# Designing a minibinder against a CorA transporter

The target is a CorA family divalent cation transporter from Streptomyces xiaopingdaonensis, possibly just one domain of it.

Target sequence: MIEECTLYRAEGPAEHPQDAGEALRRARETADAFLWVALHEPTPEEFARATAGFGLHPLAVEDALRAHQRPKLEVYADALFLVLKPVAYEEGEVSTGELMAFVGDSFAVTVEHGARA

The site is a set of strands bearing W36, L73, L80, L82, L84 and L99, bordered by loops that include D78, K85 and D105. A 74-residue minibinder meets it with its first two helices.

Starting binder: GEDEDTVERRIERAALLLKAMARRRLKNGEISIDDVRSLFESFLEVFAEYGPYRDDVEDIFDEAIEELEDDDDD

Predicted starting complex, target first:
Amino acid sequence: MIEECTLYRAEGPAEHPQDAGEALRRARETADAFLWVALHEPTPEEFARATAGFGLHPLAVEDALRAHQRPKLEVYADALFLVLKPVAYEEGEVSTGELMAFVGDSFAVTVEHGARA
Amino acid sequence: GEDEDTVERRIERAALLLKAMARRRLKNGEISIDDVRSLFESFLEVFAEYGPYRDDVEDIFDEAIEELEDDDDD
Repeated sequence: MIEECTLYRAEGPAEHPQDAGEALRRARETADAFLWVALHEPTPEEFARATAGFGLHPLAVEDALRAHQRPKLEVYADALFLVLKPVAYEEGEVSTGELMAFVGDSFAVTVEHGARA
Repeated sequence: GEDEDTVERRIERAALLLKAMARRRLKNGEISIDDVRSLFESFLEVFAEYGPYRDDVEDIFDEAIEELEDDDDD
């Protein structure tokens, strides 16, 4: 599920485009533009549609969709891939969320797993 | 391979992204400031092999916590 699709620019207000692939092309062709796509518990099909044309590394995509990874930072040619497992404490209980991010020059794609983020 | 300036820039963008995510969720009441600290600590943990960038990211996170605590006191 896409929870956020926001195109930031150095000048002017942020935009909320409906097509992430088209927005990415605009971000790459525009100086000081940056696209953020946030996904919550996406299916492989939803992820593929939301990130078509991003050129994300297949091994990192597999990890992001599978979840249950150890915290890590991996460097790829076109992006960083990071896995975070923030801990939340509420009402005497400890829970662990899982956040993954692909961070490129003109974009970030985030994938959240779990309710407590 | 990748040059160091490109990796450093992307790491800083990742840290700023986490700050933006935390600010949004904190304002919405979805997480607490302690959850934000846990998120930032998780990010710093993955830098074991990228030591040169750790101090810069820690500065970003320390400053972010101060800003978020001031905003959240309301």

All structures and binding effects here are computed, with none measured at the bench. Mutations are always in the binder, and each mutant is made from the parent, the best design so far.

## Helix 1 and its neighbours

E2->W + A14->R + S38->I + F43->M is a far poorer predicted binder, and the model cannot place it reliably. In the parent, binder A14 just reaches target L82 and V103, while binder F43 rests on target L82 and L84. A long, charged arginine may fit badly in that hydrophobic space, though any of the four mutations could contribute.

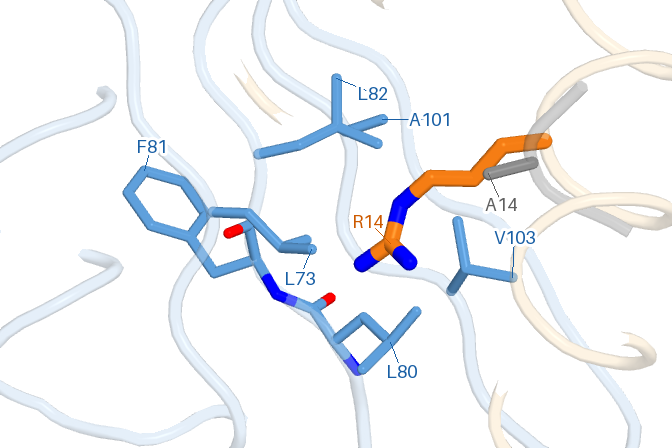
A14->R laid onto the parent's pose near target L80, L82 and V103, with the old side chain gray, the new one orange and target residues blue. Only one of the repeated predictions is pictured each time, with dashes for its possible hydrogen bonds; a bond that most other predictions lack is treated as absent in the text.

With R9->H + R13->K + L17->A + Y50->F, the modelled interface deteriorates and the pose becomes uncertain. The parent's arginines engage target D105, its L17 covers target W36 and A108, and its Y50 lies against target L73 and V75. Trimming the leucine plausibly removes useful hydrophobic cover, but its effect is not isolated.

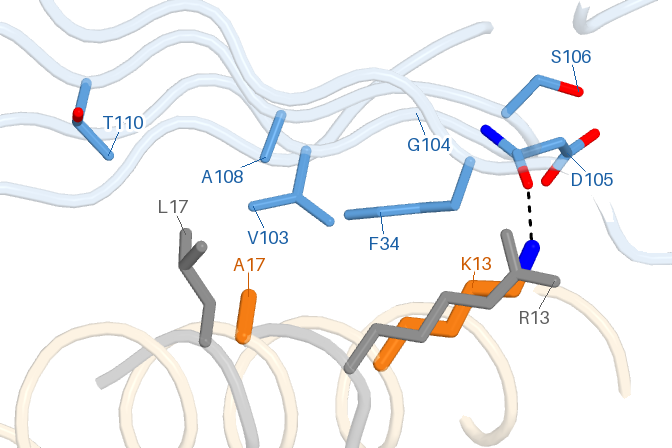
R13->K and L17->A beside target F34, D105 and A108.

R13->M + L18->M + R24->I + S38->L leaves predicted binding about level. Binder residue 13 trades backbone hydrogen bonds for contact with target F34, and residue 18 shifts from target L84 to L82 and L99. Residue 24 exchanges a salt bridge to target E4 for contact with W36, while residue 38 loses its hydrogen bond to target V87. New hydrophobic contacts may offset the polar losses.

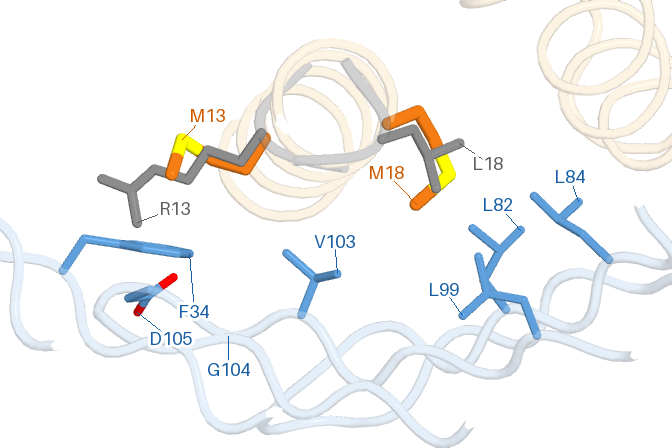
R13->M and L18->M among target F34, L82, L84 and L99.

I11->F makes no appreciable difference to the modelled interface. The ring keeps the isoleucine's contact with target L80 and also reaches L73, so there seems to be room here but little to gain.

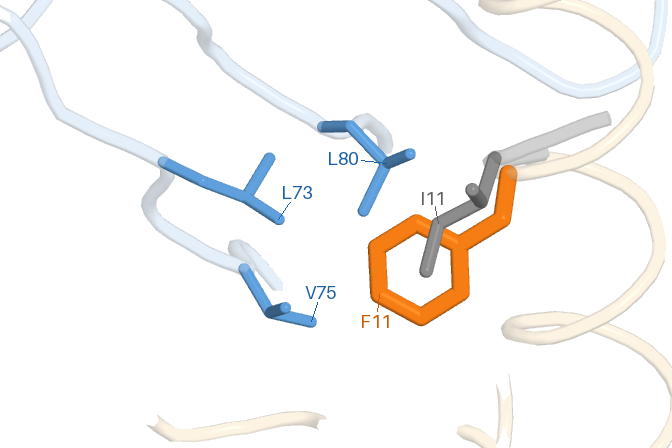
I11->F near target L73, V75 and L80.

V7->I + R10->Y is likewise an equivalent predicted binder. Residue 7 loses its faint contact with target V75 and L80. The tyrosine gives up the arginine's salt bridge to target D105 and hydrogen bond to A77, yet still bonds to the D78 backbone and lies along that loop, which may be enough.

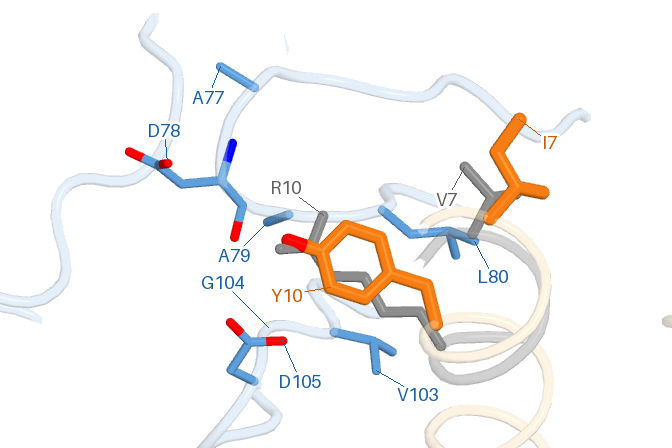
R10->Y and V7->I with target D78, A79, L80 and D105.

L17->Q + I31->W + S42->T + Y50->W is a poorer predicted binder, with no dependable pose. Glutamine puts a polar group where leucine covered target W36 and A108, and the tryptophans add bulk near target A117 and L73. Both mutants that replace L17 fare badly, though both also replace Y50.

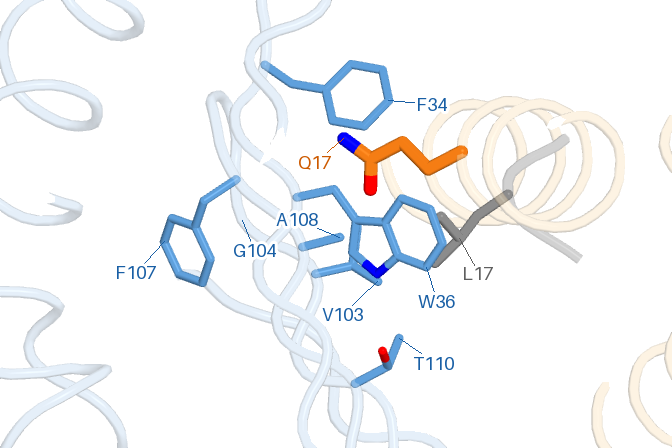
L17->Q near target W36, A108 and T110.

## Helix 2 and the strand edge

With I31->M + S42->Q, the modelled interface improves, and this becomes the parent. Glutamine retains the serine's hydrogen bond to the target K85 backbone and is long enough to lie against P71, L84 and K85. The methionine makes no lasting contact, where isoleucine grazed target A117, so Q42 is the likelier contributor.

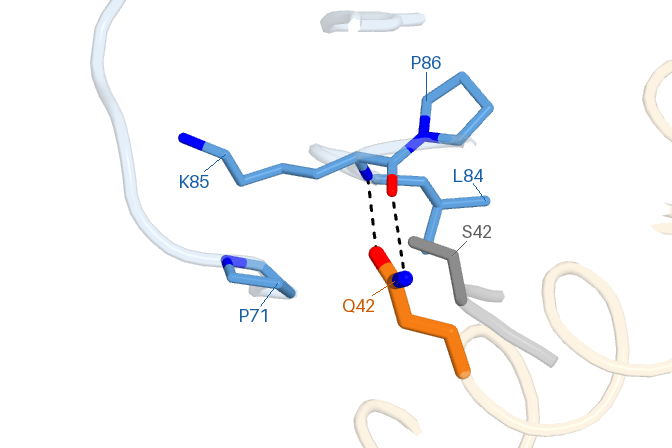
S42->Q with target P71, L84, K85 and P86.

Y53->P + A64->S has essentially no effect on predicted binding. Neither position, in a binder loop and helix 3 respectively, holds a contact with the target before or after.

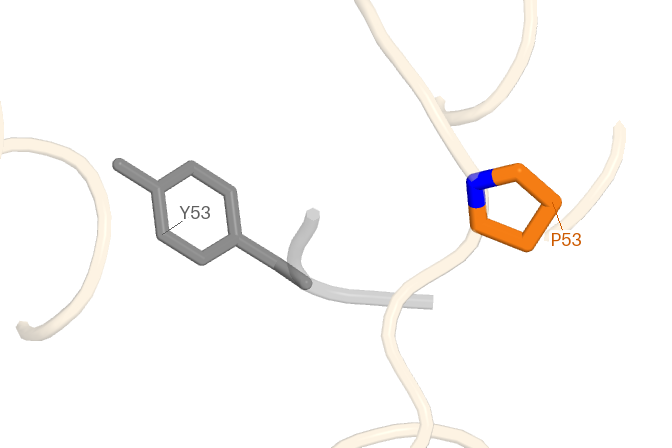
Y53->P with the old binder laid onto the new pose and no target residue near enough to draw.

R13->K + V46->M also leaves the modelled interface about as good as before. Lysine keeps the hydrogen bond to the target D105 backbone but drops that to G104. Methionine extends the valine's reach from target P71 and K72 to L73 and L84. Binder A14 gains contact with target V103 while binder Y50 loses V75, so the changes may cancel.

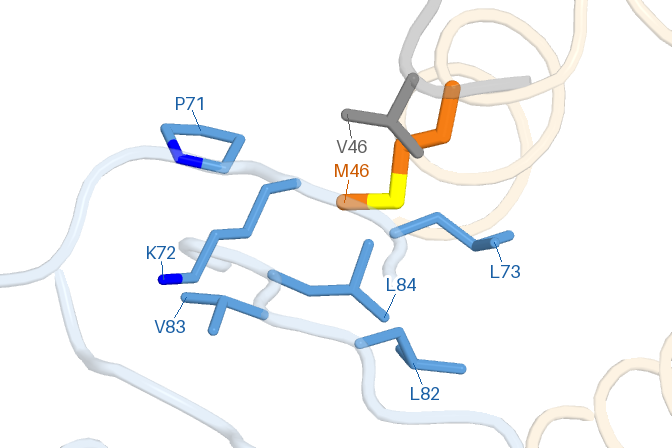
V46->M among target P71, K72, L73 and L84.

## The flanking loops and the central patch

R13->E + R24->I is neither a better nor a poorer predicted binder. Glutamate loses the hydrogen bonds to target G104 and D105, and isoleucine keeps contact with target W36 without the E4 salt bridge. Even a charge reversal passes, suggesting that these arginines are dispensable.

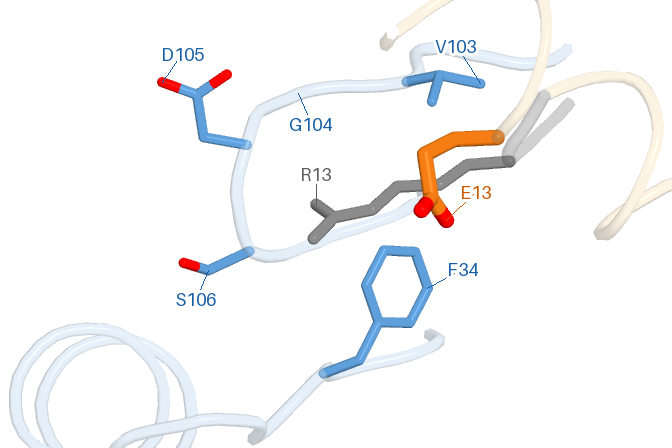
R13->E near target F34, V103 and D105.

E30->R + F43->Y gives a better predicted binder and is carried forward. The contacts do not explain why: residue 30 loses its salt bridge to target R116, and the tyrosine keeps target L82 but loses L84 in this model. Neither mutation can be credited alone.

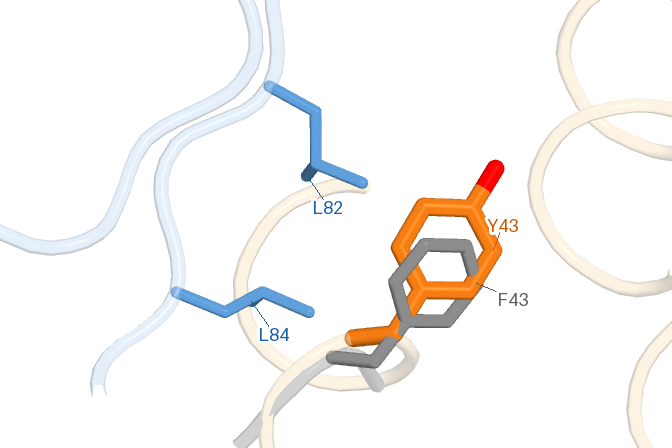
F43->Y beside target L82 and L84.

The modelled interface deteriorates with R10->K + L18->A. Lysine preserves the salt bridge to target D105 but loses the backbone hydrogen bonds to A77 and D78, suggesting that charge alone cannot do the arginine's job. Alanine scarcely reaches target L84, which leucine covered, and either loss could be responsible.

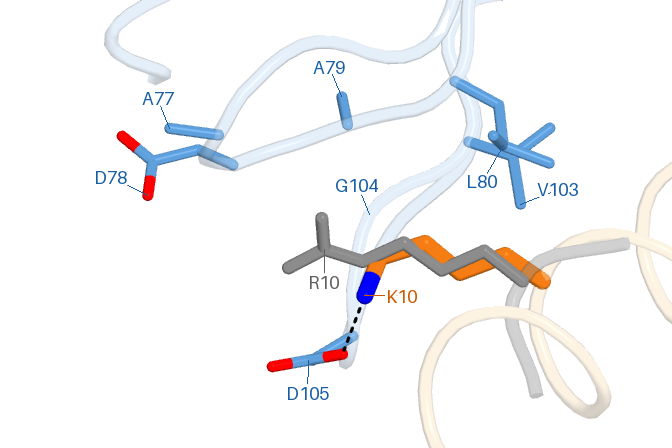
R10->K with target A77, D78 and D105.

E2->V + R25->S + S38->Y + D73->N is a better predicted binder and takes over as parent. Valine adds target V75 to the existing A77 contact. Tyrosine lies against target V87, which the serine no longer held in the parent, and binder D35 now meets V87 too. Residue 25 swaps a salt bridge to target E112 for a hydrogen bond to the A117 backbone, while residue 73 stays clear of the target. Added hydrophobic contact at both ends of the site may account for the gain.

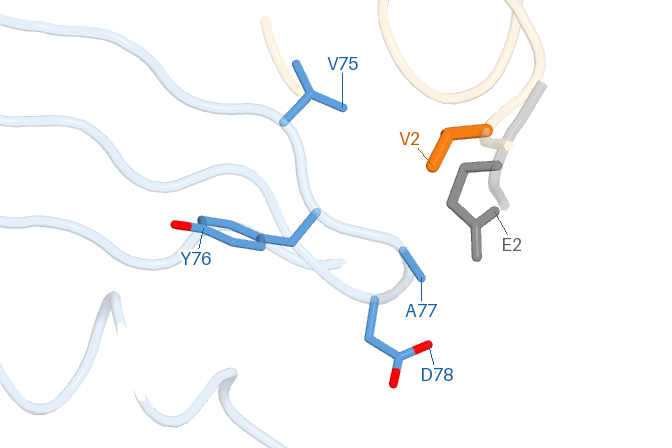
E2->V near target V75, Y76 and A77.

D3->S + M21->I leaves predicted binding much the same. Residue 3 stays off the interface. Isoleucine keeps the methionine's contacts with target W36 and L99 and exchanges T110 and E112 for A117, so another hydrophobic side chain seems to serve.

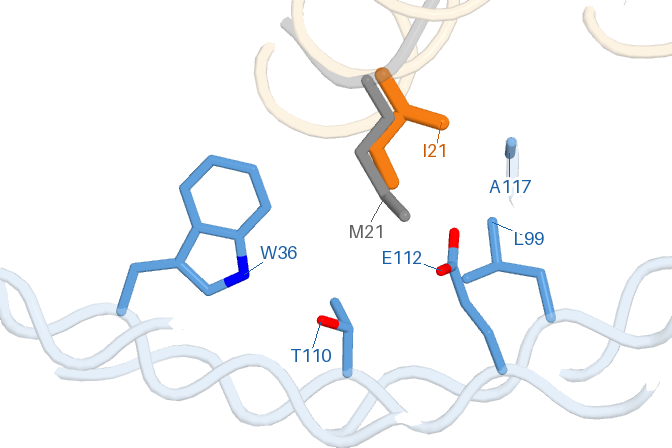
M21->I among target W36, L99, T110 and A117.

With R10->M + L18->T + M21->K + R30->F, the modelled interface deteriorates sharply. Methionine loses the arginine's backbone hydrogen bonds to target Y76, A77 and D78 and its salt bridge to D105. Threonine still meets target L84, though with less hydrophobic surface. Lysine pairs with target E112 but leaves W36, and phenylalanine loses the arginine's salt bridge to target E90. The damage may well be cumulative.

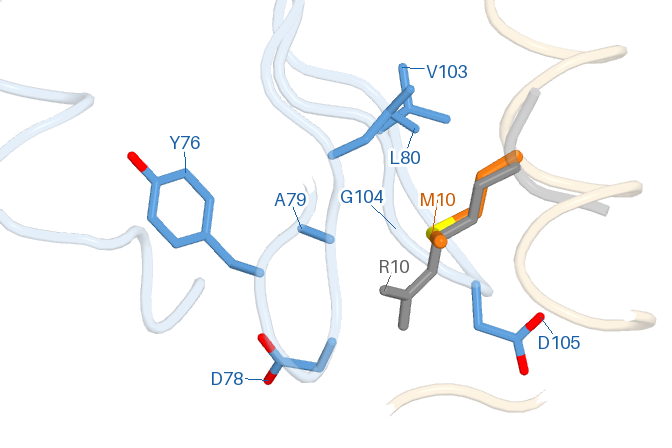
R10->M beside target D78, L80 and D105.

## The two ends of helix 2

F47->L alone makes a better predicted binder, and it is kept. Both side chains only brush target L73, and the visible gain lies elsewhere, where binder R24 regains contact with target W36. The smaller side chain may let the helices settle differently, but the local contacts offer no explanation.

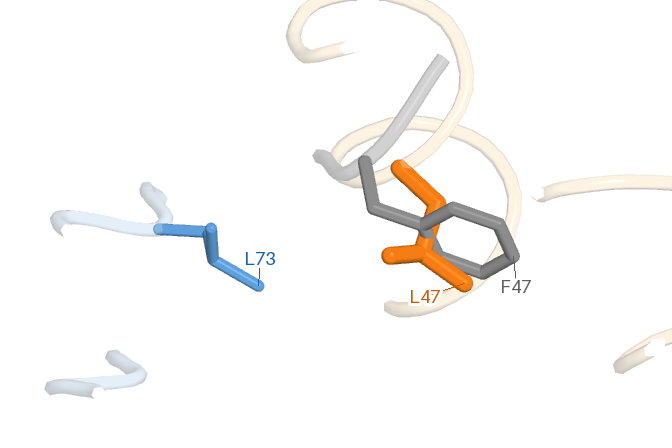
F47->L next to target L73.

D35->Q leaves the modelled interface effectively unchanged in quality. Glutamine keeps contact with target V87 and Y89 and adds A88, but loses the aspartate's hydrogen bond to Y89. A main-chain hydrogen bond between binder R30 and target Y89 may compensate.

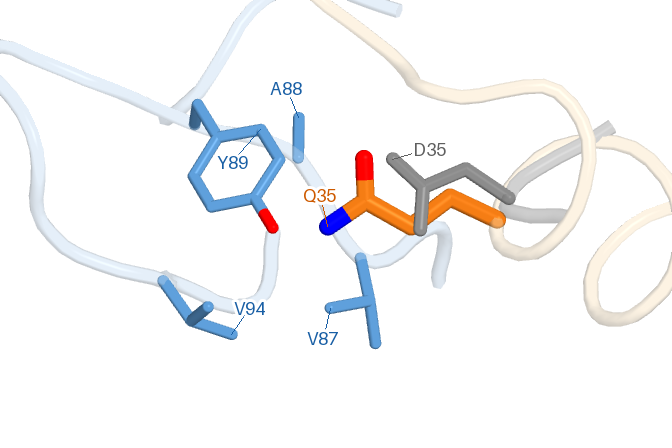
D35->Q with target V87, A88 and Y89.

## What the target asks of a binder

The best design carries E2->V + R25->S + E30->R + I31->M + S38->Y + S42->Q + F43->Y + F47->L + D73->N. It is a far better predicted binder than the start, with a confidently modelled interface.

Final binder: GVDEDTVERRIERAALLLKAMARRSLKNGRMSIDDVRYLFEQYLEVLAEYGPYRDDVEDIFDEAIEELEDDDND

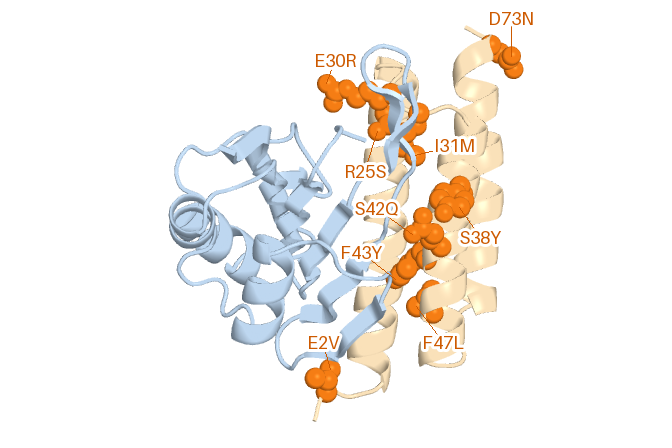
The final complex, with the target pale blue, the binder pale orange and side chains that differ from the start as orange spheres.

The predictions favor hydrophobic cover across the target's strands: binder L17 and M21 over target W36, binder L18, L39 and Y43 over target L82 and L84, and binder V46 and Y50 over target L73. At the edges, they favor binder R10 bonding to the backbone around target D78, Q42 bonding to the target K85 backbone, and Y38 against target V87. Leucine is preferred to phenylalanine at binder position 47, the only gain traced to a single mutation.

Binder positions 13 and 24 tolerate losing their positive charge, and positions 11, 18, 21 and 46 accept other sizeable hydrophobic side chains. The changes to avoid, judging from mutants with several mutations at once, are small or polar residues at 17 and 18, charged ones at 14 and 21, replacements of Y50, and side chains at 10 that cannot hydrogen bond to the target's loop backbone.